Side-chain choices in a minibinder for a CENP-V/GFA domain-containing protein

Target, a CENP-V/GFA domain-containing protein: MDALYTGGCLCGALRYEARGQPLYMGHCYCADCRKASGSGFIPFMAFAAADLTFSAPSRTFTCVSARGTDAVRNSCPTCASLVFGGPVGETESHTIYAGSLDDPSLFRPTMAIFVQGRPDWAMIPEGLEVFEGLPE

Starting binder, 78 residues: KKKKKKKKKKKKKKKKTKKERKYQKKKIRQFMKQLASIDNIPIRIYLLDQFIKNNPFDDEDELALRYLLHKLKKKAKQ

Backbone model:
Amino acid sequence: MDALYTGGCLCGALRYEARGQPLYMGHCYCADCRKASGSGFIPFMAFAAADLTFSAPSRTFTCVSARGTDAVRNSCPTCASLVFGGPVGETESHTIYAGSLDDPSLFRPTMAIFVQGRPDWAMIPEGLEVFEGLPE
Amino acid sequence: KKKKKKKKKKKKKKKKTKKERKYQKKKIRQFMKQLASIDNIPIRIYLLDQFIKNNPFDDEDELALRYLLHKLKKKAKQ
């Protein structure tokens, strides 16, 4: 049977179901991710947009990244929890932020990206493929 | 004689409109279909690299495409 990943925001108003395997899982250490999350990194799981359904509209915030690309972050309009990346209906994939998982044991990262901006206190787990910026 | 180092400010790209993002999404879908028909791994790598460099994708899609490119490069080394 197809894999199923469920989760959502703190209050339950914004939820998702992902039906299928994630494309990849990782940690992003860039400064924008630190500031958006309040953590040393954002743990993320990428899914094809076609595999995802969302229970409600999100509140979006758009930054322009250091590379000049749009970075859209989605939060619950009720509780402000940060849940996923990318504008719904406008990208081929979304990154689900792994802290939103109902079952957090499903998160098994394999890579760390943008480690060039990592503060010393934000550790990288052993065994991850490490990239200074995006995957090369 | 003092030489002042010139720092060139990189051109920043504007936020894309919804219409531009949907167009980019469609371009990715079409490109991936074309890429799938190409058996030669080095050619797939070259075409994907050029596609990423020449298009102003959303961060989500750029990451997905860069990850695919990374996987193709690893496969070519096996």

The target site combines an acidic rim (Asp70, Glu90, Glu92), a loop and strand offering hydrogen bonds (Gly86 to Thr95), and a hydrophobic patch (Tyr24, Phe44, Met111, Ile113, Leu134, Pro135). The binder's lysine-rich leading loop and helix 1 face the rim, while helix 3 runs from the polar stretch across the patch to target Glu129. All structures and effects on binding described here are computed predictions, not measurements.

Mutations always refer to the binder. Each variant is built on the working design, the best so far, and its mutations are kept only if it improves on that design.

1. Asp61→Ala is predicted to underperform the starting design. Near the beginning of helix 3, the aspartate lies against target Thr91 and Glu92 and hydrogen-bonds to the backbone of Glu92 and Ser93. Alanine makes no lasting contact, and binder Glu60 also loses its bond to target Ser93, suggesting that the carboxylate anchors this end of the helix.

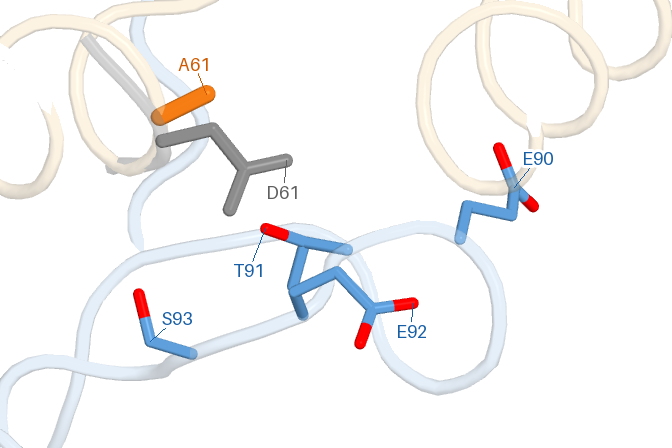
Asp61→Ala is shown with the old side chain gray, the new one orange, and target Glu90, Thr91, Glu92 and Ser93 blue. In every panel, a dashed line is a polar contact in that particular model; the text follows the consensus of the predictions, so the two can differ.

2. Following Lys16→Glu + Arg29→Trp + Asp61→Thr, the target is expected to be bound far more weakly. Position 16 releases target Asp70, position 29 gives up its salt bridge to target Glu92, and Thr61 offers only a hydrogen bond to target Thr91. Removing positive charge beside the acidic rim probably compounds the loss of Asp61.

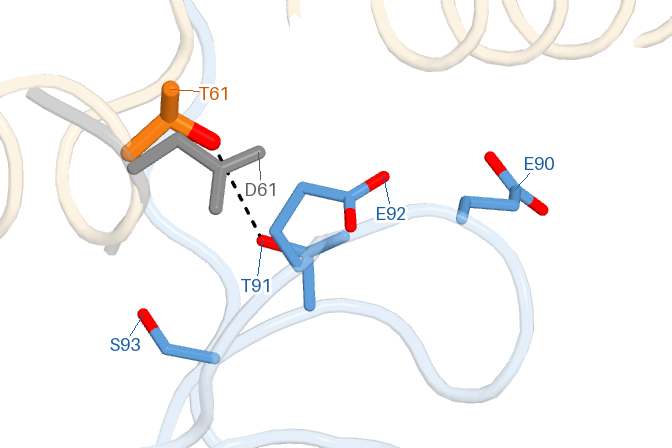
Asp61→Thr is shown beside target Thr91, Glu92 and Ser93.

3. His70→Tyr makes predicted binding essentially no different. Either ring, late in helix 3, hydrogen-bonds to target Glu129 and rests against Phe131, Pro135 and Glu136. A bond to the target's Glu136 backbone disappears at no apparent cost, and the starting design remains the working design.

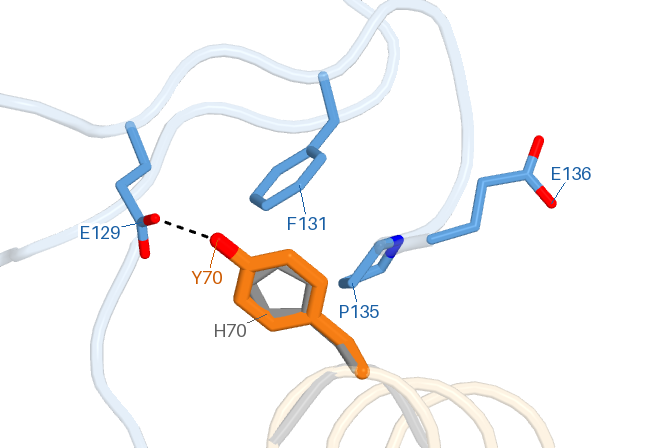
His70→Tyr is shown among target Glu129, Phe131, Pro135 and Glu136.

4. Asp58→Thr makes the binder superior in modelled binding. In the loop before helix 3, aspartate touches target Asp70 and Thr91, whereas threonine sits against target Pro87 and Thr91 and hydrogen-bonds to the latter. A neutral hydroxyl plausibly suits this spot because it adds a bond while removing a negative charge next to another. Thr58 is carried forward.

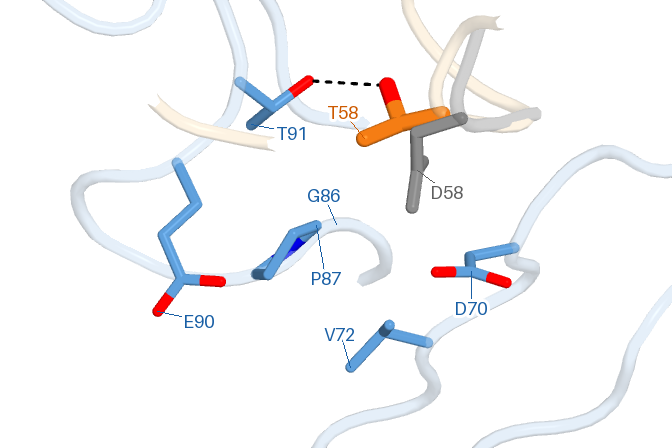
Asp58→Thr is shown with target Asp70, Pro87 and Thr91.

5. For Arg21→Glu + Arg29→Ile + Lys73→Met, the prediction is far worse binding. Arg21 of helix 1 forms salt bridges with target Asp70 and Glu90; glutamate breaks both and brings a like charge close to Glu90. The other mutations remove salt bridges to target Glu92 and Glu136, so the charge reversal is a likely contributor but cannot take all the blame.

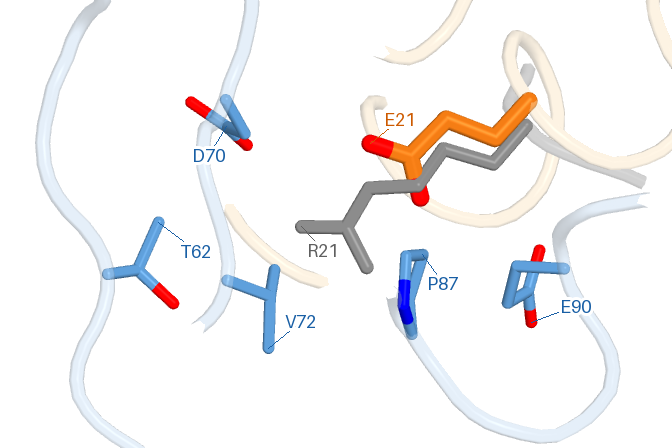
Arg21→Glu is shown near target Asp70, Pro87 and Glu90.

6. The variant Lys13→Val + Lys14→Tyr + Arg21→Thr gives a predicted loss of affinity. Thr21 still touches target Glu90 but cannot form salt bridges. In the leading loop, Val13 loses the lysine's bond to the target's Ala66 backbone, and a new contact between Tyr14 and target Thr62 apparently does not compensate.

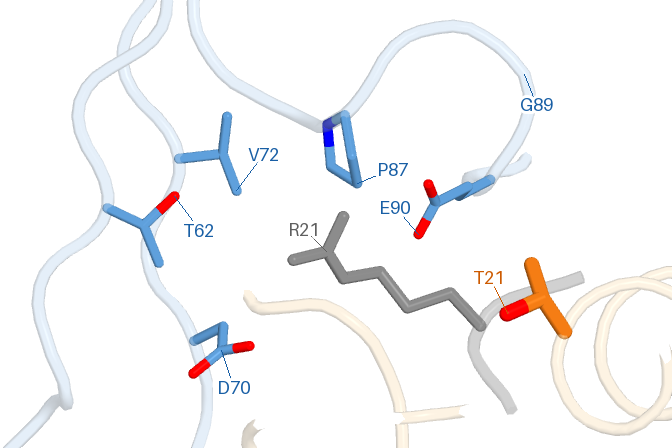
Arg21→Thr is shown with target Asp70, Pro87 and Glu90.

7. The set Asp59→Gly + Leu63→Phe + Lys74→Leu is predicted to underperform the working design by a wide margin. At the start of helix 3, Asp59 pairs with target Arg67 and hydrogen-bonds to Thr69 and, backbone to backbone, to Asp70. Glycine only grazes them, perhaps because it is more flexible and lacks a side chain. Phe63 keeps the leucine's hydrophobic contacts and adds target Met111, while Leu74 forfeits a salt bridge to target Glu129. These effects cannot be separated.

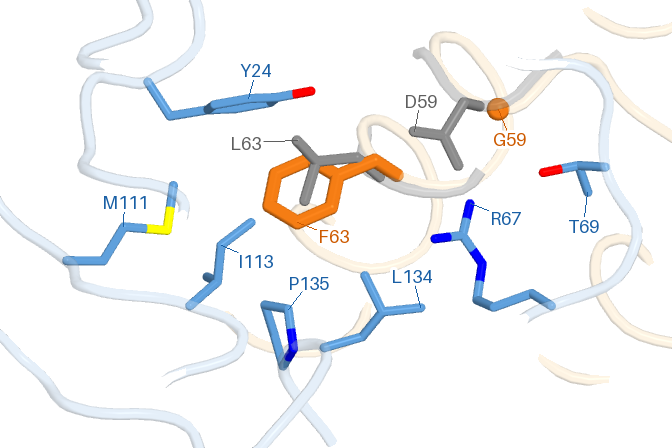
Leu63→Phe and Asp59→Gly are shown with target Tyr24, Arg67, Thr69, Met111 and Ile113.

8. Following Lys13→Arg + Lys18→Pro + Asp61→Ala, the target is expected to be bound less well. Arg13 preserves the bond to the target's Ala66 backbone, and Pro18 still meets target Glu90. Ala61, however, abandons the hydrogen bonds to target Thr91, Glu92 and Ser93. Since that mutation is harmful alone in variant 1, it is the likeliest cause.

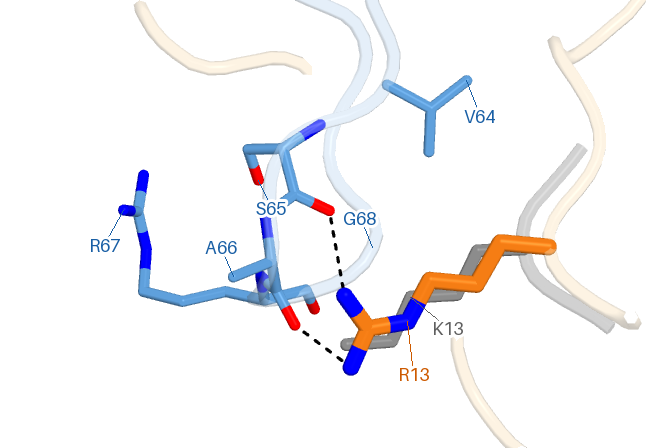
Lys13→Arg is shown beside target Val64, Ala66 and Gly68.

9. Lys6→Tyr + Glu62→Asp + His70→Tyr makes predicted binding stronger. Loop position 6 has no stable contact before or after, and Tyr70, neutral in variant 3, keeps the histidine's partners. In helix 3, the shorter Asp62 retains the salt bridge to target Arg67 but no longer touches target Leu134. Withdrawing a carboxylate from a hydrophobic residue may help, although the contacts do not clearly explain the gain. All three mutations are kept.

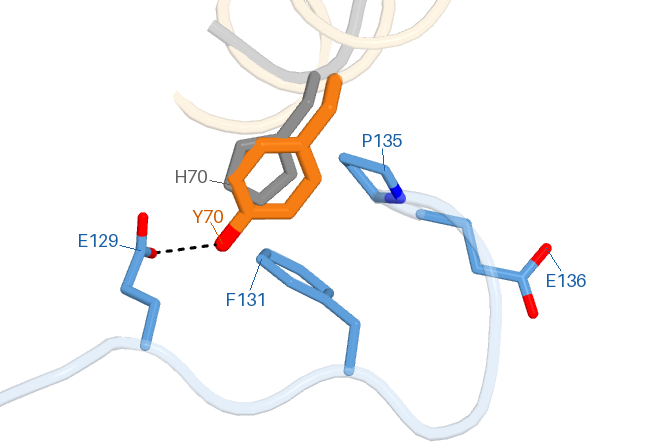
His70→Tyr is shown against target Glu129, Phe131, Pro135 and Glu136.

10. Ile28→His leaves the binder on par with the working design in modelled binding. Both side chains reach from helix 1 to target Glu92, and histidine's polar ring finds no additional bond. Ile28 stays.

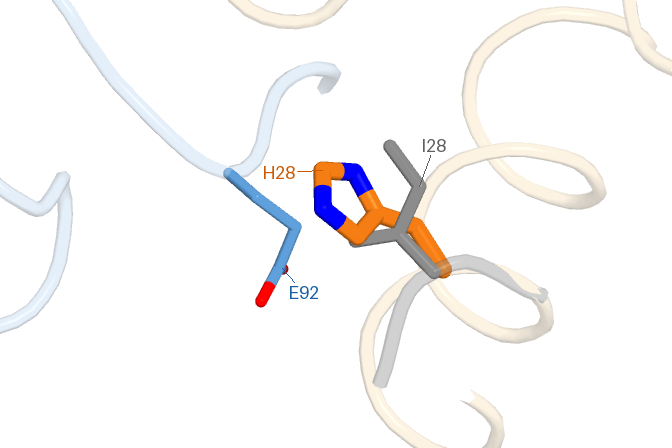
Ile28→His is shown next to target Glu92.

11. For Lys16→Leu + Asp59→Ser + Tyr67→Leu, the prediction is little difference. Leu16 keeps its backbone bond to target Asp70. Ser59 loses the salt bridge to target Arg67 but, unlike glycine, maintains hydrogen bonds to Thr69 and Asp70, which may matter more than charge. In helix 3, Leu67 covers target Tyr24, Met111 and Pro135 as tyrosine does, suggesting that a ring is not essential.

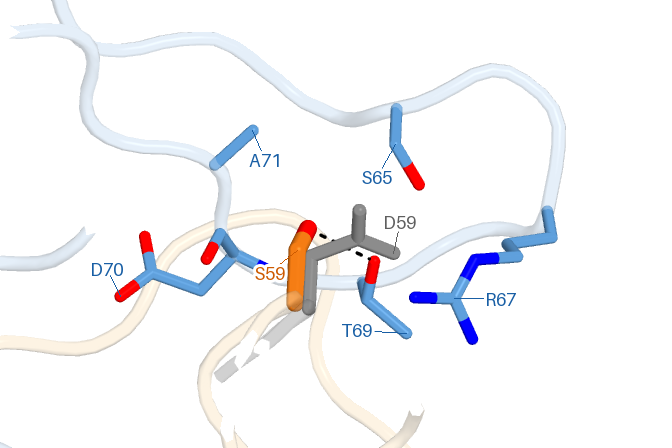
Asp59→Ser is shown with target Arg67, Thr69, Asp70 and Ala71.

12. The variant Lys15→Pro + Phe57→Leu + Glu60→Asp gives a predicted gain in affinity. Loop positions 15 and 57 keep their partners, the former resting on target Thr62 and Val64, the latter just brushing target Thr69 and Asp70. In helix 3, Asp60 gives up the glutamate's packing but adds hydrogen bonds to the side chain and backbone of target Thr95. The shorter acid may fit this polar niche better, and proline may steady the loop, but neither is tested alone. All three mutations enter the working design.

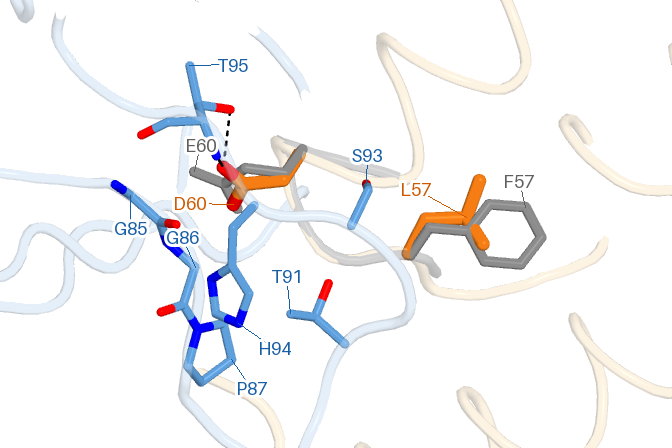
Glu60→Asp and Phe57→Leu are shown with target Gly86, Ser93, His94 and Thr95.

13. Lys25→Arg is predicted to match the working design. Both residues form a salt bridge from helix 1 to target Glu92. Arginine adds hydrogen bonds to the target backbone at Gly89 and Thr91, a reminder that extra bonds need not bring a net benefit.

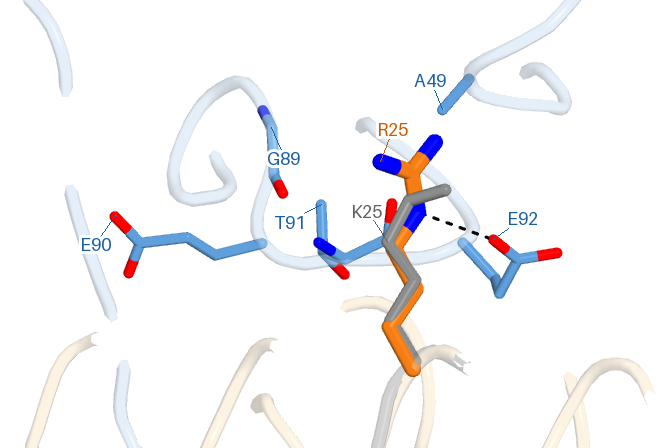
Lys25→Arg is shown along target Gly89, Glu90, Thr91 and Glu92.

14. Following Lys13→Ile, the target is expected to be bound about as well as before. Either side chain simply leans on target Val64, so this loop position does not appear to need a charge.

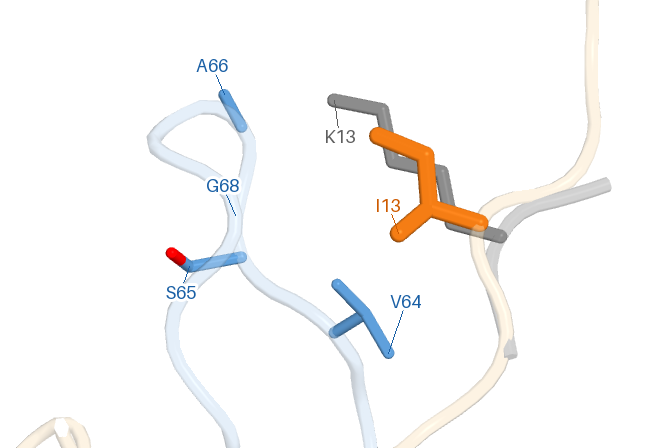
Lys13→Ile is shown near target Val64, Ala66 and Gly68.

15. Pro15→Ser + Arg21→Gln + Lys25→His makes predicted binding weaker. Ser15 leaves target Thr62 and Val64, Gln21 loses the salt bridges to target Asp70 and Glu90, and His25 touches target Glu92 without forming an ion pair. As in variants 5 and 6, the acidic rim loses its positive partners, which probably accounts for part of the decline.

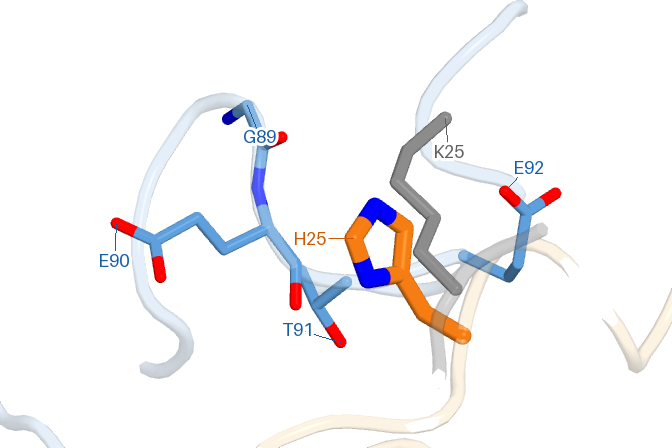
Lys25→His is shown with target Gly89, Glu90, Thr91 and Glu92.

16. Lys25→Arg + Asp59→Ser + Arg66→Met leaves the binder level with the working design in modelled binding. Arg25 repeats its extra backbone bonds, while Ser59 holds target Asp70 but loses Arg67 and Thr69. In helix 3, Met66 stays against target Leu134 and removes a positive charge near target Arg67. The changes may be individually minor or may cancel, and none is kept.

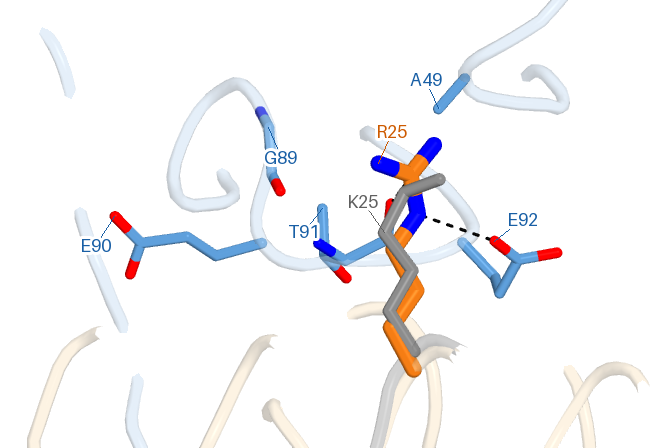
Lys25→Arg is shown beside target Gly89, Thr91 and Glu92.

17. For Leu63→Asp + Arg66→Phe + Tyr67→Gln, the prediction is far worse binding. In the working design, Leu63 rests on target Tyr24, Phe44, Ile113 and Pro135, while Arg66 and Tyr67 cover more of the same patch. The variant cannot be placed reliably on the target, so its contacts are unknown. Putting charged and polar groups against a hydrophobic surface is the probable cause.

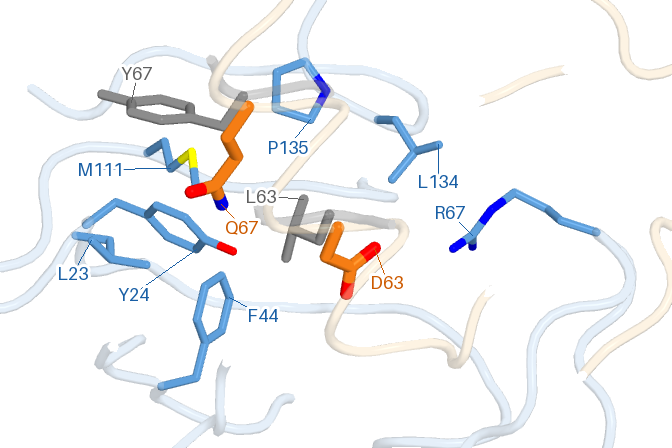
Leu63→Asp and Tyr67→Gln are overlaid on the earlier design's pose, with target Tyr24, Phe44, Met111 and Pro135.

18. The variant Tyr67→Glu gives a large predicted loss of affinity. Tyrosine covers target Tyr24, Met111 and Pro135, whereas with glutamate no dependable binding arrangement emerges. Because leucine is tolerated in variant 11, the position seems to need hydrophobic bulk; a carboxylate would have to shed water there without gaining a charged partner.

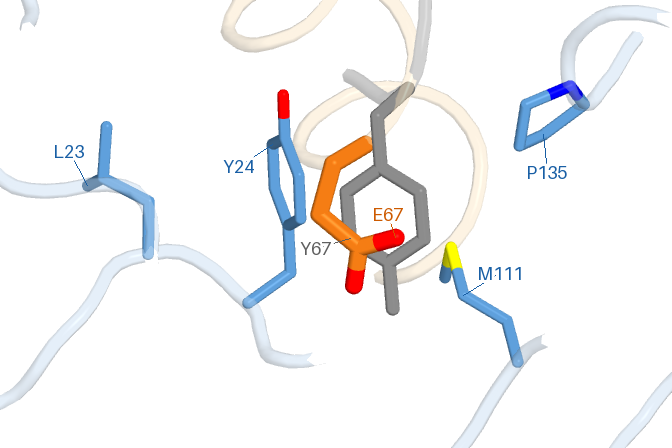
Tyr67→Glu is shown with target Leu23, Tyr24, Met111 and Pro135.

The best design overall is variant 12, which carries Lys6→Tyr + Lys15→Pro + Phe57→Leu + Asp58→Thr + Glu60→Asp + Glu62→Asp + His70→Tyr. It is predicted to bind far better than the starting design, and its interface is modelled with confidence.

Final binder: KKKKKYKKKKKKKKPKTKKERKYQKKKIRQFMKQLASIDNIPIRIYLLDQFIKNNPLTDDDDLALRYLLYKLKKKAKQ

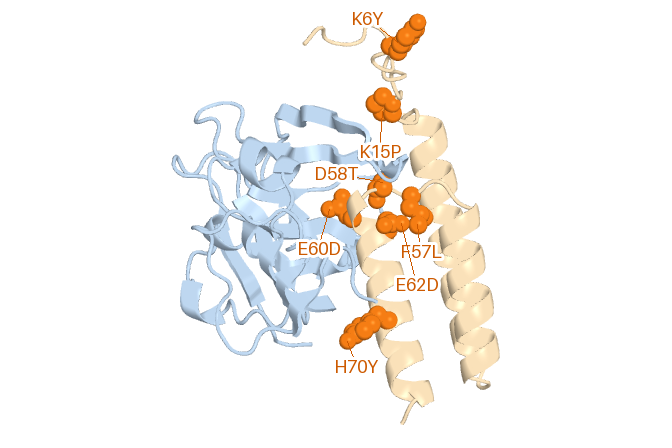
The final complex is shown with the target pale blue, the binder pale orange, and side chains that differ from the start as orange spheres.

The predictions favor a binder that matches each part of this site in kind. Over the hydrophobic patch, they favor Leu63 and a bulky hydrophobic residue, tyrosine or leucine, at binder position 67. Along the polar stretch, they favor short hydrogen-bonding side chains: threonine at 58, aspartate or serine at 59, and aspartate at 60, 61 and 62, with the most direct evidence at 58 and 61. Facing the acidic rim, they favor positive charge on helix 1, namely Arg21, Arg29 and lysine or arginine at 25, although the cost of losing these is seen only in combined mutations. Binder positions 13, 28 and 70 allow some latitude. The changes to avoid are putting an acid against the hydrophobic patch or at position 58, stripping positive charge from the face that meets the rim, and removing the carboxylate of Asp61.